# Substitutions in a nanobody against a bacterial anti-sigma factor antagonist

Target, a bacterial anti-sigma factor antagonist: MSSTVSVLQPSGILDSTKVESFRQQVEEALAAGADIVLVDLQDISFIDSSGLGALVVVLKKVRAVDRRMYICSVNDQVRMLFELTSMDQVFSVLADRAEFEAKVLNAAE

Starting nanobody (both chains numbered sequentially): AVQLQASGGGFVQPGGSLRLSCAASGFTVSSGNIGWFRQAPGKEREFVSAIEGRDGSTYYADSVKGRFTISRDNSKNTVYLQMNSLRAEDTATYYCARYALIRVPNGDYFIPRNVWGQGTQVTVSS

The two are predicted to dock like this:
């Protein structure tokens, strides 16, 4: 049973200037033994198409090594972007860290 | 079903020692992460110690470092907490639980998962 979670909390705008750094952080979390990557978007104000692409790329990378990725704390802009692109059917999105803990870490209910 | 059963508590004088046991069923201690948490009356539960299943790495709260030692015996599927140099502040109900290690940029912390079992009372009093 996996029990190591790496939380990534990017800030500002997730755009082309942040894509490489974000991908590197995910790869380093996986190399350090993360069983789950939680991307907490609470400090993100906006995601453009490059940022969305980065999220898809890292999701594919995490799945390729049989690990899981969750996203939480999306704002209205990000939620609309996910809905318009149908990524709400692809990403596992939770309201915040508290919901992640309740539903993923403590799912015995 | 995953179950954890803590035992070995008792009454002890300050400076004394106790060894707590956490017997696991429903999973193996060598593949899971087990930690000790405690709760004194009127206080929130707090982290005490943890042992990582994969590599055996151990972790301790600052308040118990140097006094408590966590270990495991895979053949008995049991985790132990050896408590030395006990103080009145260590009085609490002790629980063992599986835990999740949460890694954030500013440090790691331990979240108990939902398997608490019955606790075992440790009372340190003169």
């Amino acid at each position: 049973m996996s029990s190591t979670v790496s939380v990534l909390q990017p800030s500002g705008i997730l755009d082309s200037t942040k894509v490489e750094s974000f991908r590197q952080q995910v790869e380093e979390a996986l190399a350090a033994g993360a069983d789950i990557v939680l991307v907490d978007l609470q400090d993100i104000s906006f995601i453009d198409s490059s940022g969305l692409g980065a999220l898809v790329v890292v999701l594919k990378k995490v799945r390729a090594v049989d690990r899981r990725m969750y996203i939480c704390s999306v704002n209205d802009q990000v939620r609309m972007l996910f809905e318009l692109t149908s990524m709400d059917q692809v990403f596992s999105v939770l309201a915040d860290r508290a919901e992640f803990e309740a539903k993923v870490l403590n799912a015995a209910e | 079903a995953v179950q954890l059963q803590a035992s070995g508590g008792g009454f002890v004088q300050p400076g004394g020692s106790l060894r707590l046991s956490c017997a696991a069923s429903g999973f193996t201690v060598s593949s899971g992460n087990i930690g000790w948490f405690r709760q004194a009356p009127g206080k929130e539960r707090e982290f005490v110690s943890a042992i990582e299943g994969r590599d055996g790495s151990t972790y301790y709260a600052d308040s118990v470092k140097g006094r408590f030692t966590i270990s495991r015996d895979n053949s008995k599927n049991t985790v132990y907490l050896q408590m030395n140099s006990l103080r009145a502040e260590d009085t609490a109900t002790y629980y063992c639980a599986r835990y999740a290690l949460i890694r954030v940029p500013n440090g790691d912390y331990f979240i108990p998962r939902n398997v608490w079992g019955q606790g075992t009372q440790v009372t340190v009093s003169s």

All structures and binding outcomes were computed, and experiments might show otherwise.

## A to L at position 100, R to E at position 103

In the binder's CDR3, A100 rested on target L105, while R103 touched target T4 and made backbone hydrogen bonds with V5 and V7. The candidate was a far poorer predicted binder, with no reliable pose. Losing the positive charge at 103 may have contributed, although neither substitution was tested alone.

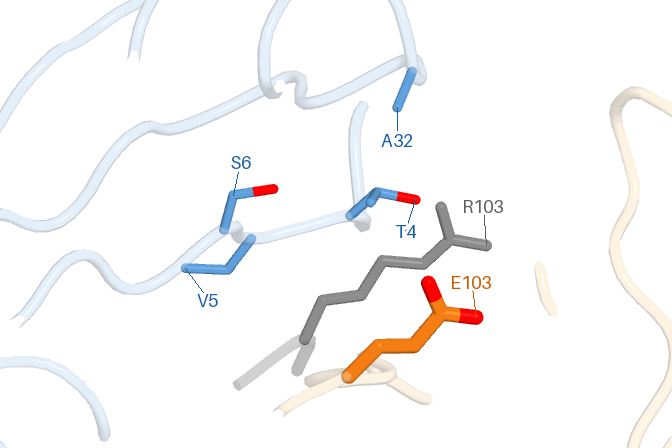
R to E at position 103, overlaid on the parent's pose near target T4, V5, S6 and A32 (old side chain gray, new orange, target blue). Here and below, any dashes link polar atoms that lie close in one sampled model; the text goes by what most predictions agree on, which may be fewer bonds.

## Y to F at position 99, P to F at position 112

Binder Y99 grazed target S3, and binder P112 grazed target N106. Predicted affinity fell, and the binder could not be placed confidently. Such marginal contacts explained little, though proline's rigidity may have supported the shape of CDR3.

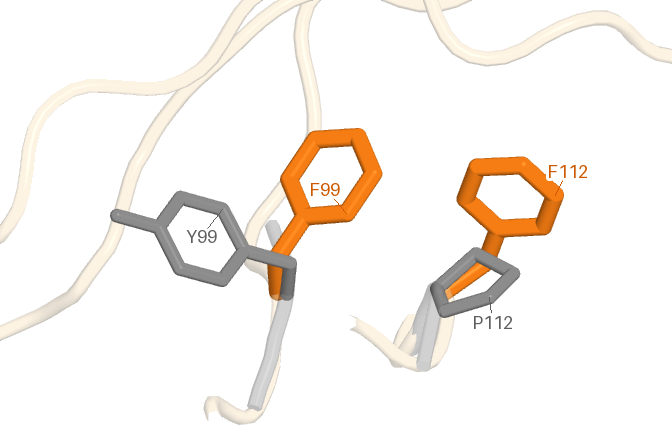
Y to F at position 99 and P to F at position 112, with no target residue close enough to draw.

## Y to R at position 99, L to I at position 101

Binder Y99 lay lightly against target S3, and the binder's L101 backbone paired with target S3 and V5. These substitutions were expected to hurt binding. No dependable pose emerged, leaving the roles of added charge and altered branching unresolved.

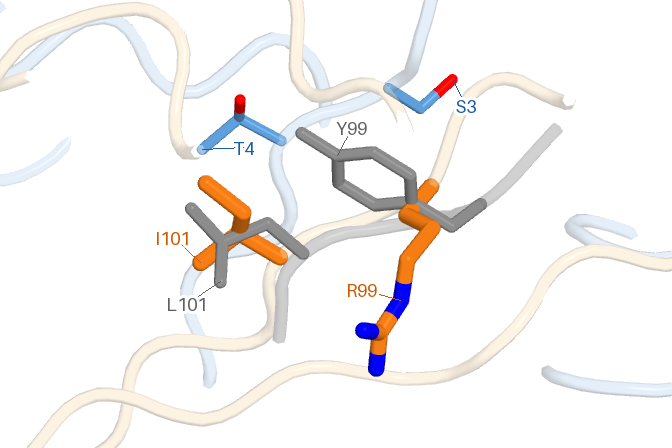
Y to R at position 99 and L to I at position 101, with target S3 and T4.

## G to Y at position 32, V to T at position 104

Binder G32, in CDR1, had no steady contact, and binder V104 lay against target V7. The modelled interface improved, and this candidate became the parent. Y32 reached target M1, while T104, similar in shape to valine, retained the V7 contact. The added aromatic packing was a plausible but unisolated cause.

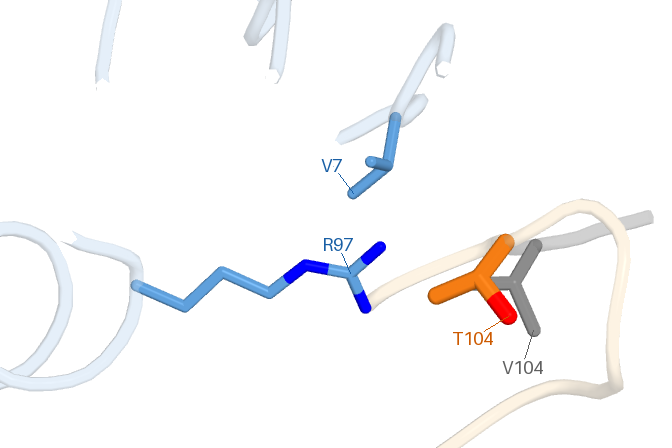
V to T at position 104, with target V7 and R97.

## R to L at position 103, R to I at position 113

Binder R103 touched target T4 and paired with the V5 and V7 backbone. Binder R113 hydrogen-bonded to target M1, S3 and L105 and formed a salt bridge with E109. Predicted affinity fell sharply, and the pose became uncertain, perhaps because hydrocarbon side chains could supply neither charge nor hydrogen bonds.

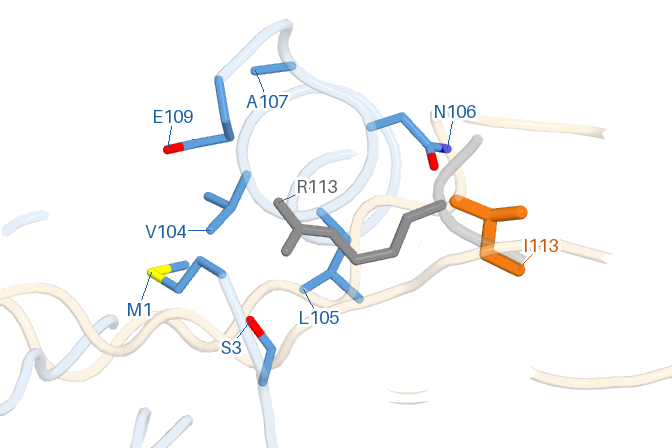
R to I at position 113, overlaid on the parent's pose near target M1, S3, L105 and E109.

## I to W at position 102, R to E at position 113

Binder I102 sat on target V5, and binder R113 made its hydrogen bonds and its salt bridge with target E109. The candidate was much less likely to bind, by the model, and lacked a trustworthy pose. Glutamate may have repelled E109, or tryptophan may have crowded V5.

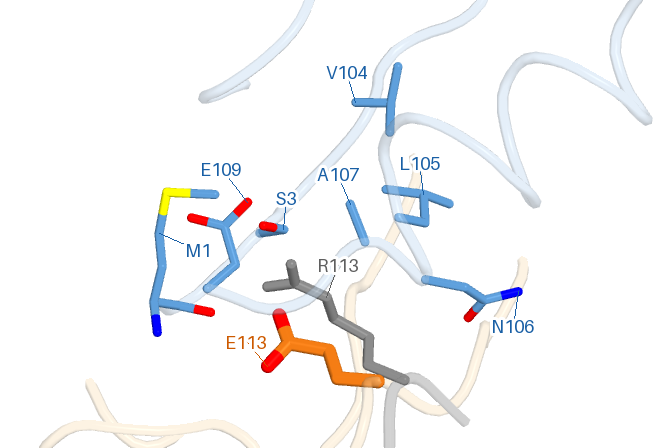
R to E at position 113, overlaid on the parent's pose near target M1, S3, L105 and E109.

## Y to T at position 99, I to N at position 111

Binder Y99 skimmed target S3, and binder I111 leaned on target E101, in a helix. A better predicted binder resulted, and both substitutions were carried forward. N111 hydrogen-bonded to E101, while T99 remained marginal. Binder S31, Y32 and N33 gained hydrogen bonds to the backbone of target residues 1 to 3, suggesting that a smaller residue at 99 may have let CDR1 settle.

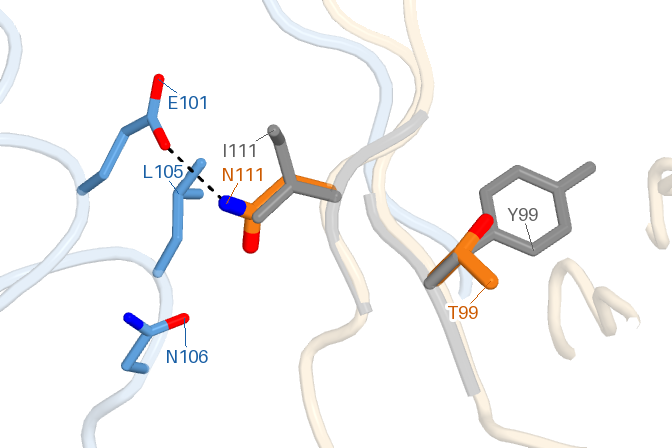
Y to T at position 99 and I to N at position 111, with target E101, L105 and N106.

## T to H at position 99, R to F at position 113

Binder T99 scarcely met target S3, whereas binder R113 bonded to target S3, L105 and E109. The modelled interface deteriorated severely, leaving no reliable pose. Phenylalanine's lack of polar groups and renewed bulk at 99 were both possible causes.

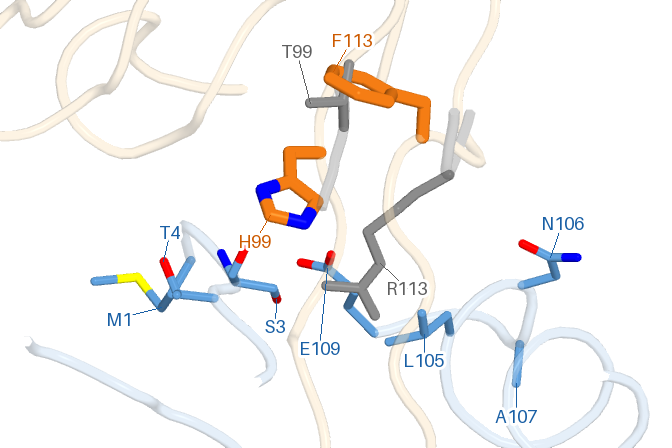
T to H at position 99 and R to F at position 113, overlaid on the parent's pose near target S3, L105 and E109.

## R to K at position 103, N to I at position 111

Binder R103 paired with the backbone of target V5 and V7, and binder N111 hydrogen-bonded to target E101. Predicted affinity was essentially unchanged, so the parent stayed. K103 kept the charge and pairing and touched target T4, while I111 packed against E101. Both exchanges appeared tolerable.

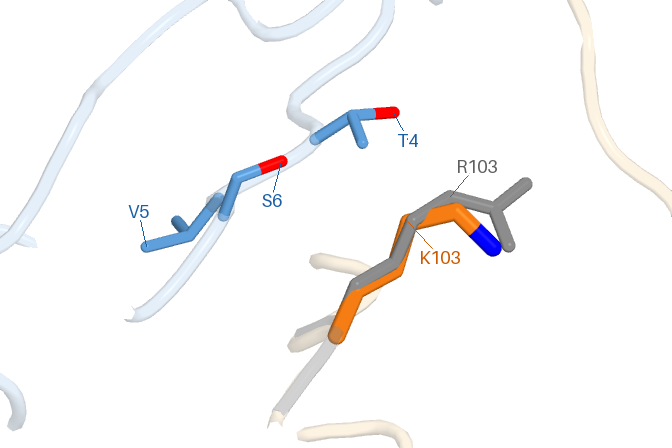
R to K at position 103, with target T4, V5 and S6.

## R to L at position 54, Y to V at position 109

Binder R54, in CDR2, hydrogen-bonded to the backbone of target G33, and binder Y109 to target E101. This pair was expected to hurt binding greatly, and the complex could not be modelled confidently. Neither new side chain could form those bonds, a possible explanation.

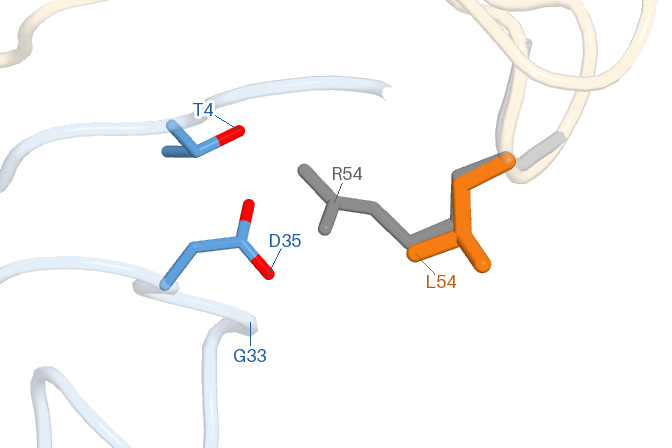
R to L at position 54, overlaid on the parent's pose near target T4, G33 and D35.

## A to W at position 100, N to I at position 111

Binder A100 contacted target S3 and L105, and binder N111 hydrogen-bonded to target E101. Predicted affinity rose, making this candidate the parent. W100 spanned target S3, V5, I36 and L105 and hydrogen-bonded to the L105 backbone, while I111 rested on E101. Covering this largely hydrophobic patch probably outweighed the contacts that binder S31 and Y32 lost.

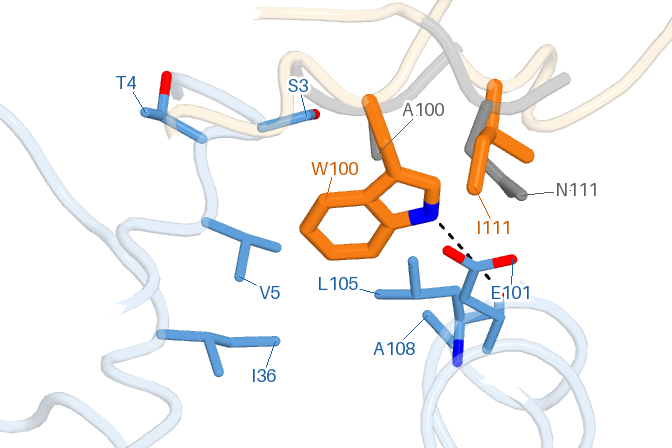
A to W at position 100 and N to I at position 111, with target S3, V5, I36, E101 and L105.

## W to S at position 100, I to L at position 111

Binder W100 covered the patch around target V5, I36 and L105, and binder I111 touched target E101. The result was a poorer predicted binder. L111 still met E101, but S100 offered only a hydrogen bond to target S3. Lost hydrophobic packing likely cost more than was regained elsewhere, including a salt bridge from binder R54 to target D35.

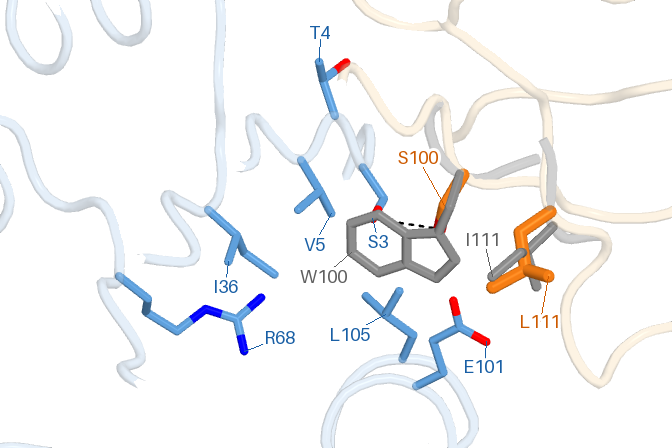
W to S at position 100 and I to L at position 111, with target S3, V5, I36, E101 and L105.

## W to V at position 100, I to R at position 111

The same binder residues were replaced, W100 on the hydrophobic patch and I111 on target E101. By the model, binding was about as likely as before, and the parent was retained. V100 touched only target S3, but R111 formed a salt bridge with target E101, packed against L105 and hydrogen-bonded to N106. These gains may have offset the smaller side chain at 100.

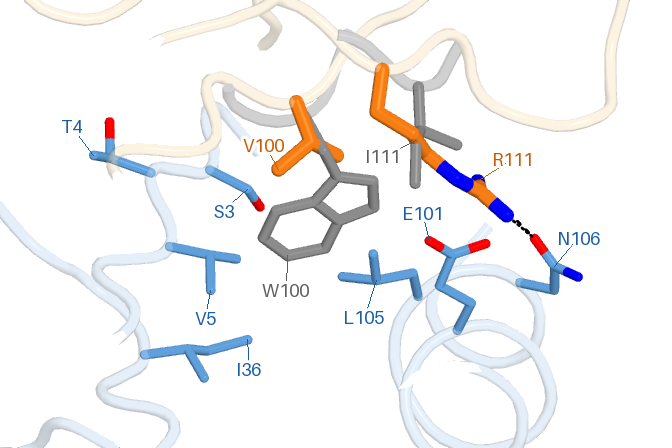
W to V at position 100 and I to R at position 111, with target S3, E101, L105 and N106.

## I to M at position 102, R to S at position 113

Binder I102 contacted target V5, and binder R113 bonded to target S3 and E109. Predicted affinity held roughly level, and neither substitution was kept. M102 reached target V5 and F100, binder P105 met target V7, and S113 only brushed E109. Arginine was thus dispensable here, perhaps because added packing compensated.

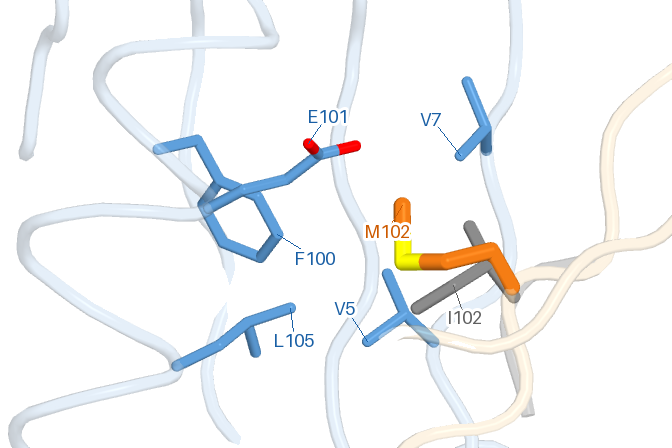
I to M at position 102, with target V5, V7, F100, E101 and L105.

## T to Y at position 99, R to Q at position 103

Binder T99 grazed target S3, and binder R103 paired with the backbone of target V5 and V7. The modelled interface deteriorated. Both new residues preserved those contacts and Q103 added target T4, although binder N114 left target E109. The contacts gave no clear explanation; bulk at 99 or lost charge at 103 may have mattered.

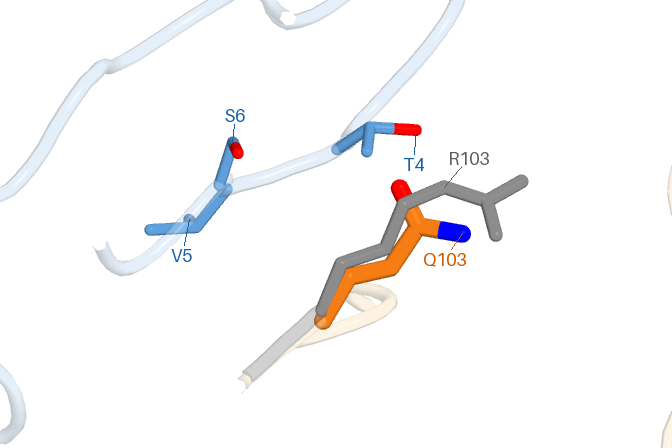
R to Q at position 103, with target T4, V5 and S6.

## I to M at position 102, I to K at position 111

Binder I102 lay on target V5, and binder I111 on target E101. The candidate was more likely to bind, by the model, and replaced the parent. M102 and K111 kept those contacts and both reached target L105, although binder Y109 lost its hydrogen bond and binder R113 its salt bridge. Longer, flexible side chains may have fitted the helix better, with lysine complementing acidic E101.

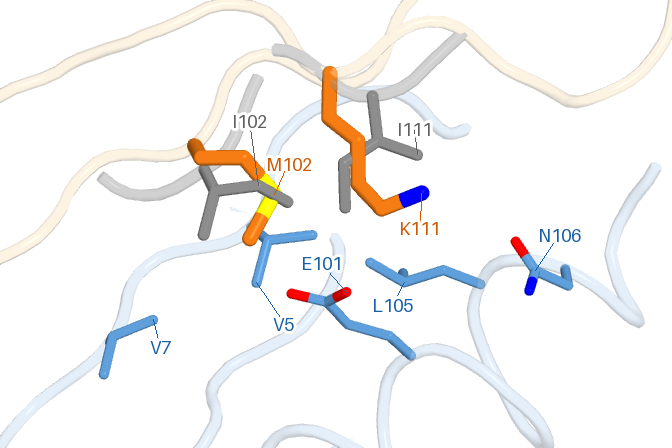
I to M at position 102 and I to K at position 111, with target V5, V7, E101, L105 and N106.

## The combined substitutions

The best design carried Y32, T99, W100, M102, T104 and K111 and was a far better predicted binder than the start, with a confidently modelled interface.

Its sequence: AVQLQASGGGFVQPGGSLRLSCAASGFTVSSYNIGWFRQAPGKEREFVSAIEGRDGSTYYADSVKGRFTISRDNSKNTVYLQMNSLRAEDTATYYCARTWLMRTPNGDYFKPRNVWGQGTQVTVSS

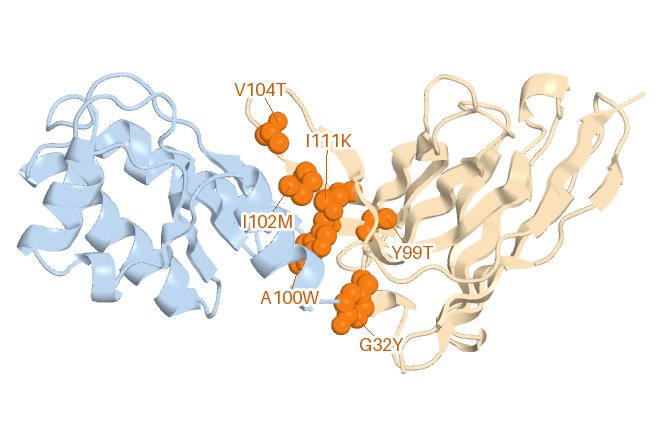
The whole final complex, with the target pale blue, the binder pale orange and side chains differing from the start as orange spheres.

The predictions favored a CDR3 whose backbone at 101 and 103 paired with target S3, V5 and V7. Around that pairing they favored tryptophan at binder position 100 and methionine at 102, covering the hydrophobic surface between target V5 and L105. Binder position 111 accepted varied side chains, with long, positive ones apparently suiting target E101. Threonine at binder positions 99 and 104, tyrosine at 32 and a basic residue at 103 completed the preferred pattern.

Because substitutions came in pairs, the features to avoid remained inferences: bulk at 99, serine at 100, loss of positive charge at 103, hydrophobic or acidic residues at 113, and removal of the hydrogen-bonding side chains at 54 and 109 together.